The target is a bacterial TRASH domain-containing protein: MITDPVCGKRINRGKAHAVVEHEGVAYSLCCPLCQAEFERNPRTYAKPALGEKARKKPDRHPYRGQ

The starting antibody Fv is: VH: QVQLVQSGAEVKKPGASVKVSCKASGYTLIRSVIHWVRQAPGQGLEWMGEIMVIFGLTNYNEKFKSRVTMTRDTSTSTVYMELSSLRSEDTAVYYCARTEADTPDVLWGQGTTVTVSS VL: DIQMTQSPSSLSASVGDRVTITCRASQGIYDDLAWYQQKPGKAPKLLIYSASSLATGVPSRFSGSGSGTDFTFTISSLQPEDIATYYCQQEYDDPLTFGQGTKLEIK

Modelled complex:
Amino acid sequence: MITDPVCGKRINRGKAHAVVEHEGVAYSLCCPLCQAEFERNPRTYAKPALGEKARKKPDRHPYRGQ
Amino acid sequence: QVQLVQSGAEVKKPGASVKVSCKASGYTLIRSVIHWVRQAPGQGLEWMGEIMVIFGLTNYNEKFKSRVTMTRDTSTSTVYMELSSLRSEDTAVYYCARTEADTPDVLWGQGTTVTVSS
Amino acid sequence: DIQMTQSPSSLSASVGDRVTITCRASQGIYDDLAWYQQKPGKAPKLLIYSASSLATGVPSRFSGSGSGTDFTFTISSLQPEDIATYYCQQEYDDPLTFGQGTKLEIK
């Protein structure tokens, strides 16, 4: 289970509005307001336990149905 | 030690409104989503909607959208649910429930009984 | 709306029995399913989240499984304190919806 670090909303796979990387950790954001707030003030919200380690692969998005 | 405390029981006439409060003690609600769930006597659970406390952004079950308003006061760590144009079928226990970033657990208030009788 | 159908609606079992309750979603919800226990006069209590993960402090006799549309909740050895109504809930899409409940009684 992934949780939006700004608002605390639980996000299922494939329903995140955006994924933002900060210091090697990917954070999922549920809406544009949360994305903007995270990007403006990442140190306030970025807790590595809430994210996933960022991958260096070119494309992580699944091409098959879920 | 961490609790959601709801306002006391209410008795209302049809056509009136009710406003139920849900106050967090022992923590802040800013990074929480507060859900409202009701349960009519002898019935199951019905989700009414949610509020993202940080922005006051709401998402209502379409069934209630014309009659429900959820608000928050971050300075007092309190959220409110107001249901208008009450009908007898709105008689229920109303619960608030919190989800938040740091735990998968869900914290529930004690419930508020609202009785709508003519 | 995603409809959640529980089976059975009620059930009676003896202490020590394995109890199984099923929940079916009207469309795929991945593993975005929770199980709640509710005792009379009390708020619901989360037992299982993400279909199979135990909530904090929940005894290991409780378990959940499934994904997609078909989910199962199991009590491996029924205890007297497990008398309650059990609800599944999907967290995949709005409005969030609950199953109609399964009332569990002990013989």

Numbering is sequential along each chain. The site centres on target M1 to K15, a stretch of loops and short strands, with helical residues such as L33, Y45 and L50 alongside. At the start, heavy-chain CDR-H2 covers target V6, C7, L33, C34 and Y45, while acidic residues from both chains pair with target K9, R10, K15 and K47. All structures and binding effects here are predictions, not experimental findings.

The first mutant is heavy-chain V33T/M52I. V33 in CDR-H1 rests against target K9, and M52 in CDR-H2 against target C7. Engineered into the starting design, the pair is predicted to tighten binding, and it becomes the reference, the best design so far on which mutants are built. Both contacts survive, and T33 adds hydrogen bonds to the backbone of target C7 and K9, although light-chain E91 loses its salt bridge to target R10. Threonine offers a hydroxyl in a valine-sized side chain, which plausibly suits exposed backbone, but I52 may share the credit.

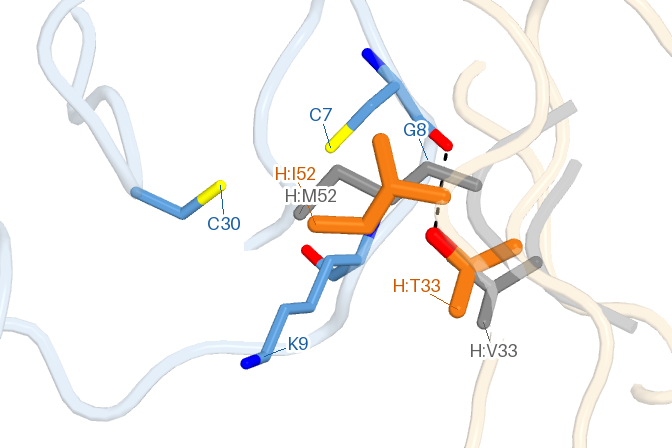
Heavy-chain V33T/M52I near target C7, G8, K9 and C30, with old side chains gray, new ones orange and target residues blue. The close-ups each come from a single predicted structure, whose polar contacts are dashed; the text follows the consensus of the predictions, so the two can differ.

Next is heavy-chain T33Y with light-chain D32H. T33 makes those backbone bonds, while D32 in CDR-L1 hydrogen-bonds to target N12 and the backbone of target M1. Against the reference, this mutant likely loses on binding by a wide margin. It cannot be placed reliably, so its contacts are unknown. One guess is that tyrosine is too bulky so close to the target backbone.

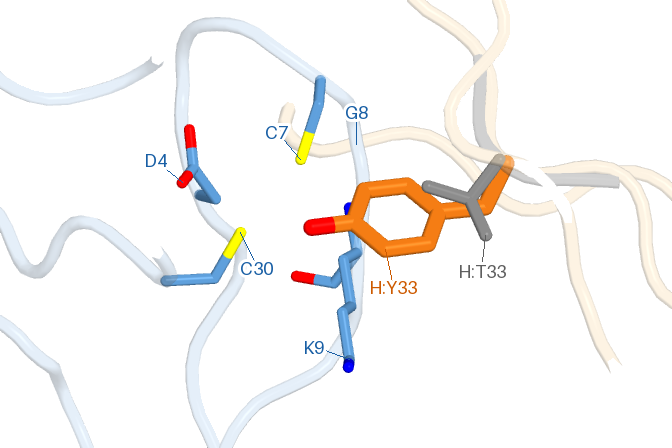
Heavy-chain T33Y laid onto the earlier design's pose, near target C7, G8 and K9.

Light-chain Y92L/D93Q changes CDR-L3, where Y92 lies against target N12 and K15, and D93 forms a salt bridge with that lysine. Its predicted binding underperforms the reference. L92 keeps the packing but loses a backbone hydrogen bond to target K15, which Q93 hardly reaches. Losing the charge pair is a plausible cause.

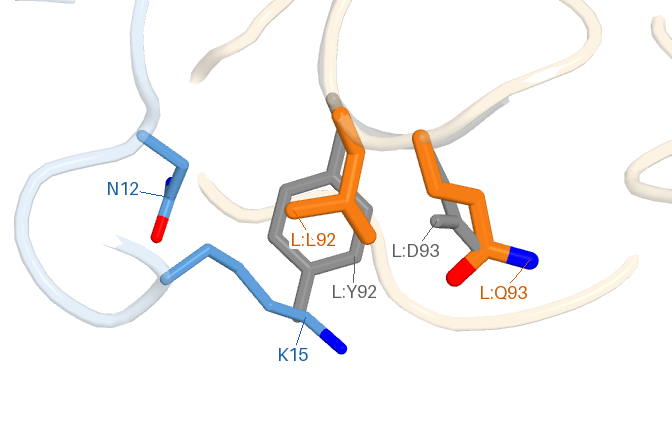
Light-chain Y92L/D93Q beside target N12 and K15.

Light-chain D32T/D93S replaces the aspartate bonded to target M1 and N12 and the one paired with target K15. Here the computed call is that binding is down. T32 touches both its neighbours without hydrogen-bonding, and S93 only grazes the lysine. Two mutants with a neutral residue at light-chain 93 now fare worse, which suggests the charge matters, though neither isolates it.

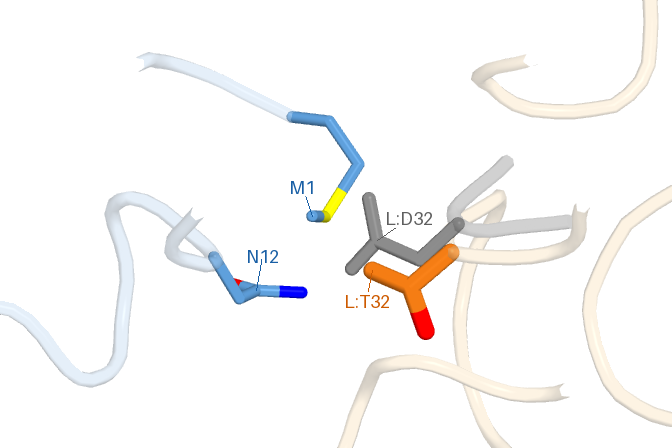
Light-chain D32T beside target M1 and N12.

Heavy-chain S32I comes with light-chain D32A. S32 only brushes target C7, while D32 holds target M1 and N12. Built into the reference, the substitutions are expected to roughly preserve binding, and they are not carried forward. A32 retains only packing against target M1, but I32 gains a backbone-to-backbone bond with target C7, and heavy-chain F55 picks up target V6 and E37. Gains may offset losses, or the aspartate's bonds may be worth fairly little.

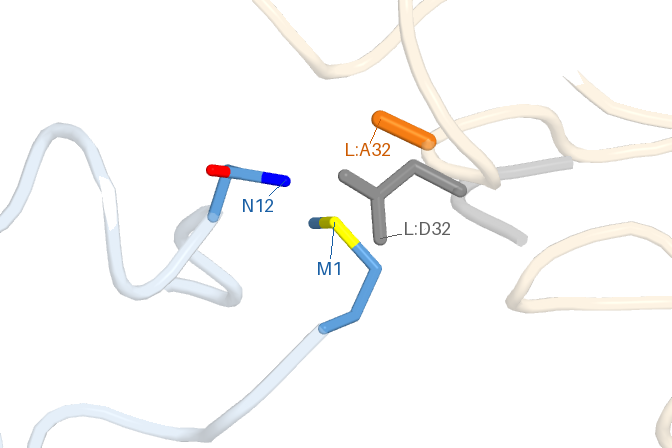
Light-chain D32A beside target M1 and N12.

In CDR-H3, heavy-chain A101V/D102G alters an alanine nestled against target P5 and L50 and an aspartate paired with target K47. The mutant likely loses to the reference on binding. V101 keeps the same partners, while G102 gives up the salt bridge, and light-chain hydrogen bonds to target M1 and K15 disappear. The cost could come from valine's bulk, glycine's flexibility or the missing charge.

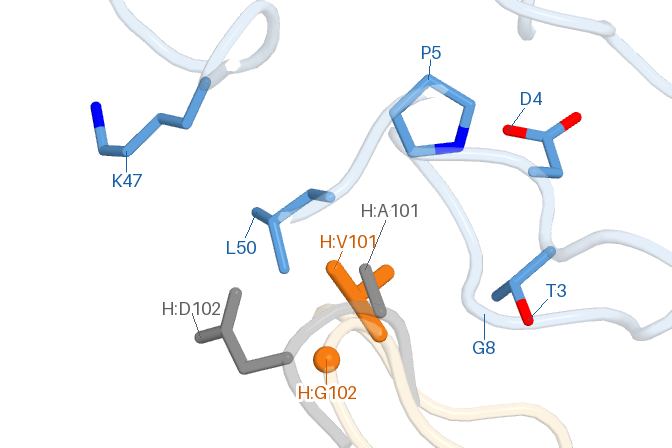
Heavy-chain A101V/D102G near target P5, K47 and L50.

Heavy-chain D105Y is paired with light-chain D31E. D105 bonds to target R10 through its own backbone, and D31 skims target M1. In the model, binding falls short of the reference. Y105 loses that bond, as does nearby heavy-chain T103, and E31 has no stable contact. Since backbone bonds are lost after a side-chain change, the tyrosine may be reshaping CDR-H3.

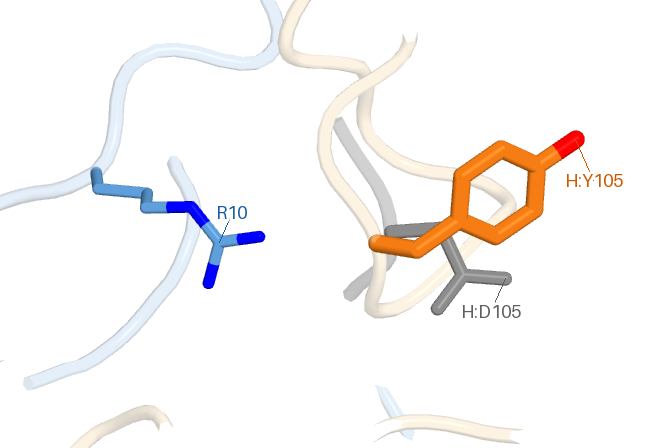
Heavy-chain D105Y beside target R10.

Then comes heavy-chain R31M with light-chain D32V. R31 leans on target Y45 but sits near the like charge of target K47, and D32 bonds to target M1 and N12. The prediction is that binding is sharply down. M31 still meets the tyrosine, V32 keeps only packing against target M1, and heavy-chain contacts with target K9 and L33 thin out. Any relief of charge repulsion seems outweighed. Given the tie with D32A, the lost aspartate bonds alone may not explain so large a drop.

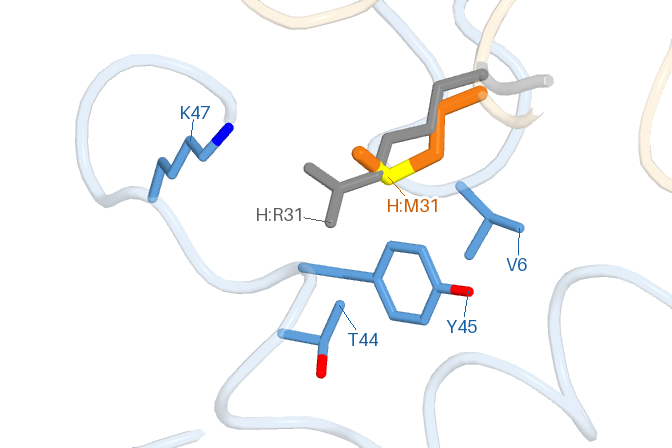
Heavy-chain R31M near target V6, T44, Y45 and K47.

Heavy-chain T33I/T99P replaces two threonines that bond to the target backbone, T33 at C7 and K9, and T99 at G8. Introduced into the reference, the pair is predicted to loosen binding greatly. No trustworthy pose emerges. Neither replacement has a hydroxyl, and proline also constrains the backbone, so lost hydrogen bonds or a distorted loop are reasonable guesses.

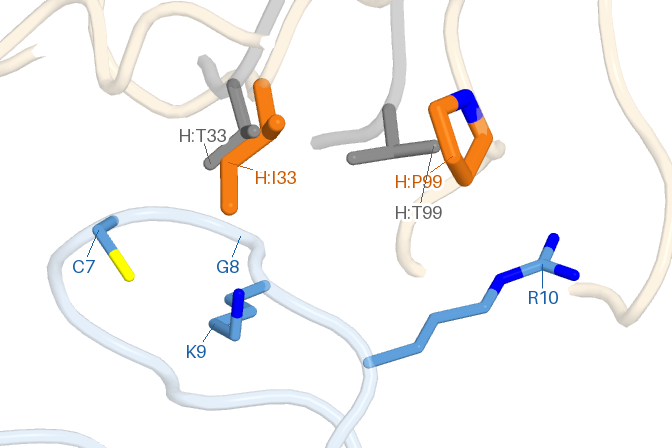
Heavy-chain T33I/T99P with target C7, G8, K9 and R10.

Heavy-chain I54M is combined with light-chain Y30E. I54 touches target V6, and Y30 makes only glancing contact with target N12. This mutant likely wins on binding and becomes the reference. M54 spans target V6, E37 and Y45, while E30 hydrogen-bonds to target N12. The longer, flexible methionine seems to fit that patch, and glutamate offers the asparagine an acceptor. Either or both could account for the gain.

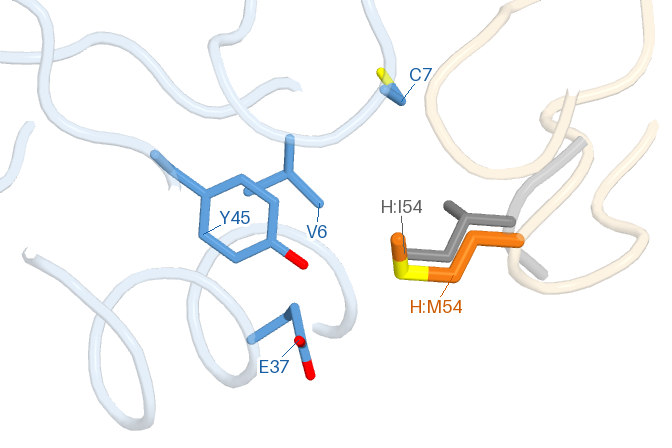
Heavy-chain I54M among target V6, C7, E37 and Y45.

Heavy-chain A101G with light-chain D32G puts glycine where A101 meets target P5 and L50 and where D32 meets target M1 and N12. Modelled binding badly underperforms the reference. Both glycines make only faint contact, and new light-chain bonds from D31 to target M1 and from S50 to target R10 apparently cannot compensate. Lost packing and floppier loops are the likely costs.

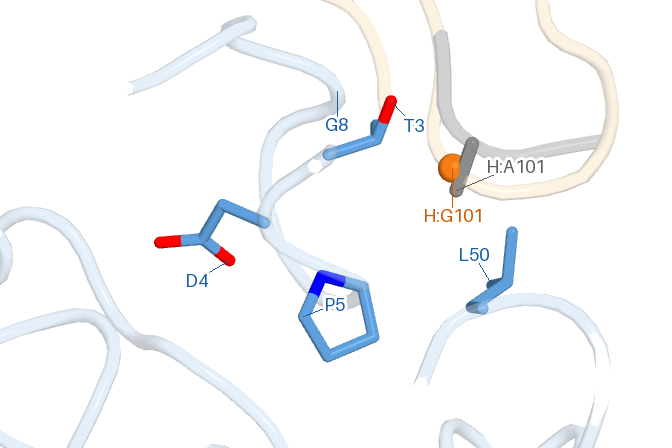
Heavy-chain A101G near target T3, D4, P5, G8 and L50.

Heavy-chain F55W/T99R changes the ring lying on target L33 and C34 and the threonine bonded to target G8. The computed call is that binding is far down. W55 keeps its partners and adds target E37, which heavy-chain M54 loses. R99 gives up the hydrogen bond and sits against target R10. Repulsion between the arginines is a likely contributor, though the larger ring may also disturb its neighbours.

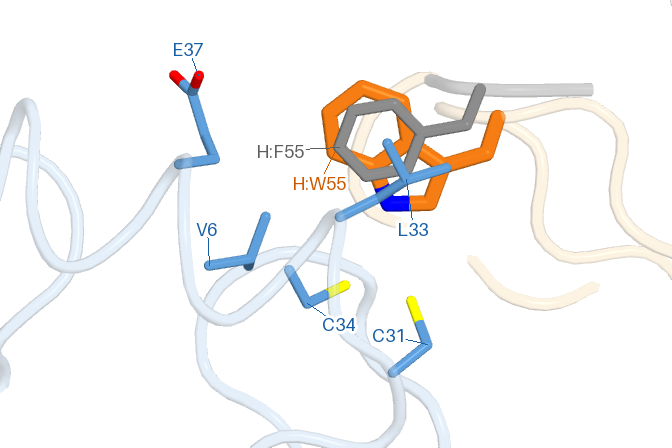
Heavy-chain F55W near target L33, C34 and E37.

Heavy-chain E100G arrives with light-chain A55I. E100 lightly brushes target T3 and G8, and A55 in CDR-L2 has no lasting target contact. Engineered into the reference, the pair is predicted to tighten binding, and both substitutions are carried forward. Neither gains a contact, so the contacts do not explain the result. Heavy-chain D102 even loses its salt bridge to target K47, suggesting that this pairing is dispensable.

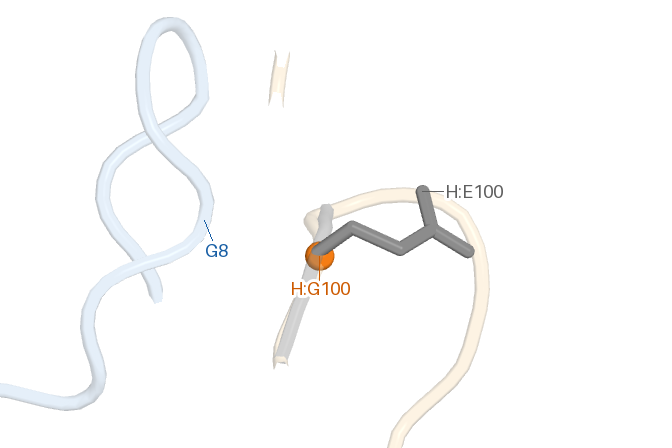
Heavy-chain E100G beside target G8.

Heavy-chain R31Y/S32G changes the arginine resting on target Y45 and the serine skimming target C7. Against the new reference, it likely loses heavily on binding. G32 makes a backbone bond to target C7, but Y31 leaves target Y45, and heavy-chain A101 leaves target L50. Both mutants replacing R31 fare much worse, so arginine may be preferred there, although each carries a second substitution.

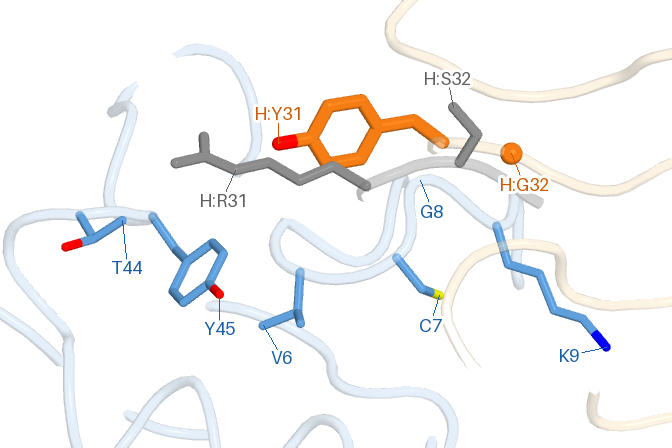
Heavy-chain R31Y/S32G near target V6, C7, T44 and Y45.

Heavy-chain S32G is also tried with light-chain D31E. S32 and D31 sit at the edge of contact with target C7 and M1, respectively. Predicted binding falls far below the reference. G32 still only grazes the cysteine, E31 finds no steady partner, and heavy-chain T33, M54 and A101 lose packing against target K9, V6 and L50, respectively. Glycine may loosen CDR-H1, but both substitutions also appear in earlier losing mutants, so the blame cannot be assigned.

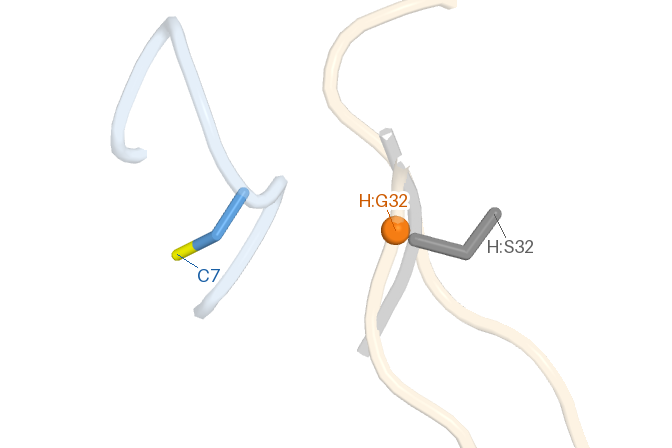
Heavy-chain S32G beside target C7.

The best design carries heavy-chain V33T/M52I/I54M/E100G and light-chain Y30E/A55I. Its interface is modelled with confidence, and it is predicted to bind far better than the start. Its sequence is: VH: QVQLVQSGAEVKKPGASVKVSCKASGYTLIRSTIHWVRQAPGQGLEWMGEIIVMFGLTNYNEKFKSRVTMTRDTSTSTVYMELSSLRSEDTAVYYCARTGADTPDVLWGQGTTVTVSS VL: DIQMTQSPSSLSASVGDRVTITCRASQGIEDDLAWYQQKPGKAPKLLIYSASSLITGVPSRFSGSGSGTDFTFTISSLQPEDIATYYCQQEYDDPLTFGQGTKLEIK

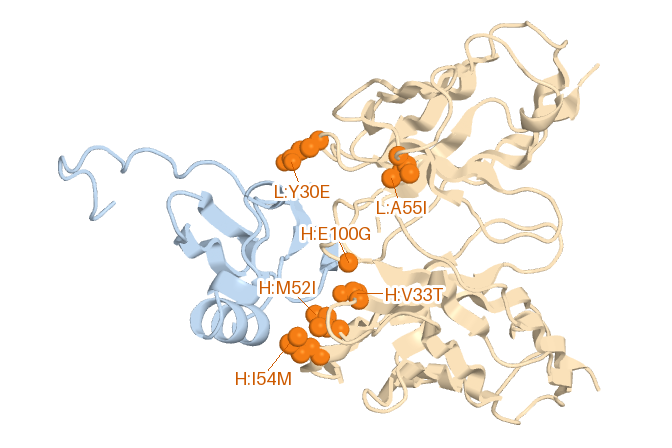
The whole final complex, with the target pale blue, the binder pale orange and side chains that differ from the start as orange spheres.

For this target, the predictions favor small hydrogen-bonding side chains against the backbone around C7 and G8, supplied by heavy-chain T33 and T99. Beside them, they favor hydrophobic cover: heavy-chain I52 on target C7, M54 across V6, E37 and Y45, F55 on L33 and C34, and A101 on P5 and L50. Heavy-chain R31 stays on target Y45, and the CDR-H3 backbone at P104 and D105 holds target R10. Acidic residues suit the polar side, with heavy-chain E50 at target K9, light-chain D93 at target K15, and light-chain E30 and D32 around target N12 and M1.

Because the substitutions come in pairs, the cautions are inferences. The predictions argue against bulky replacements for the two threonines, positive charge beside target R10, and removing the acid facing target K15. They also disfavor replacing heavy-chain R31 or D105. Glycine depends on position: it belongs to an improved design at heavy-chain 100, but appears only in losing mutants at heavy-chain 32, 101 and 102 and at light-chain 32.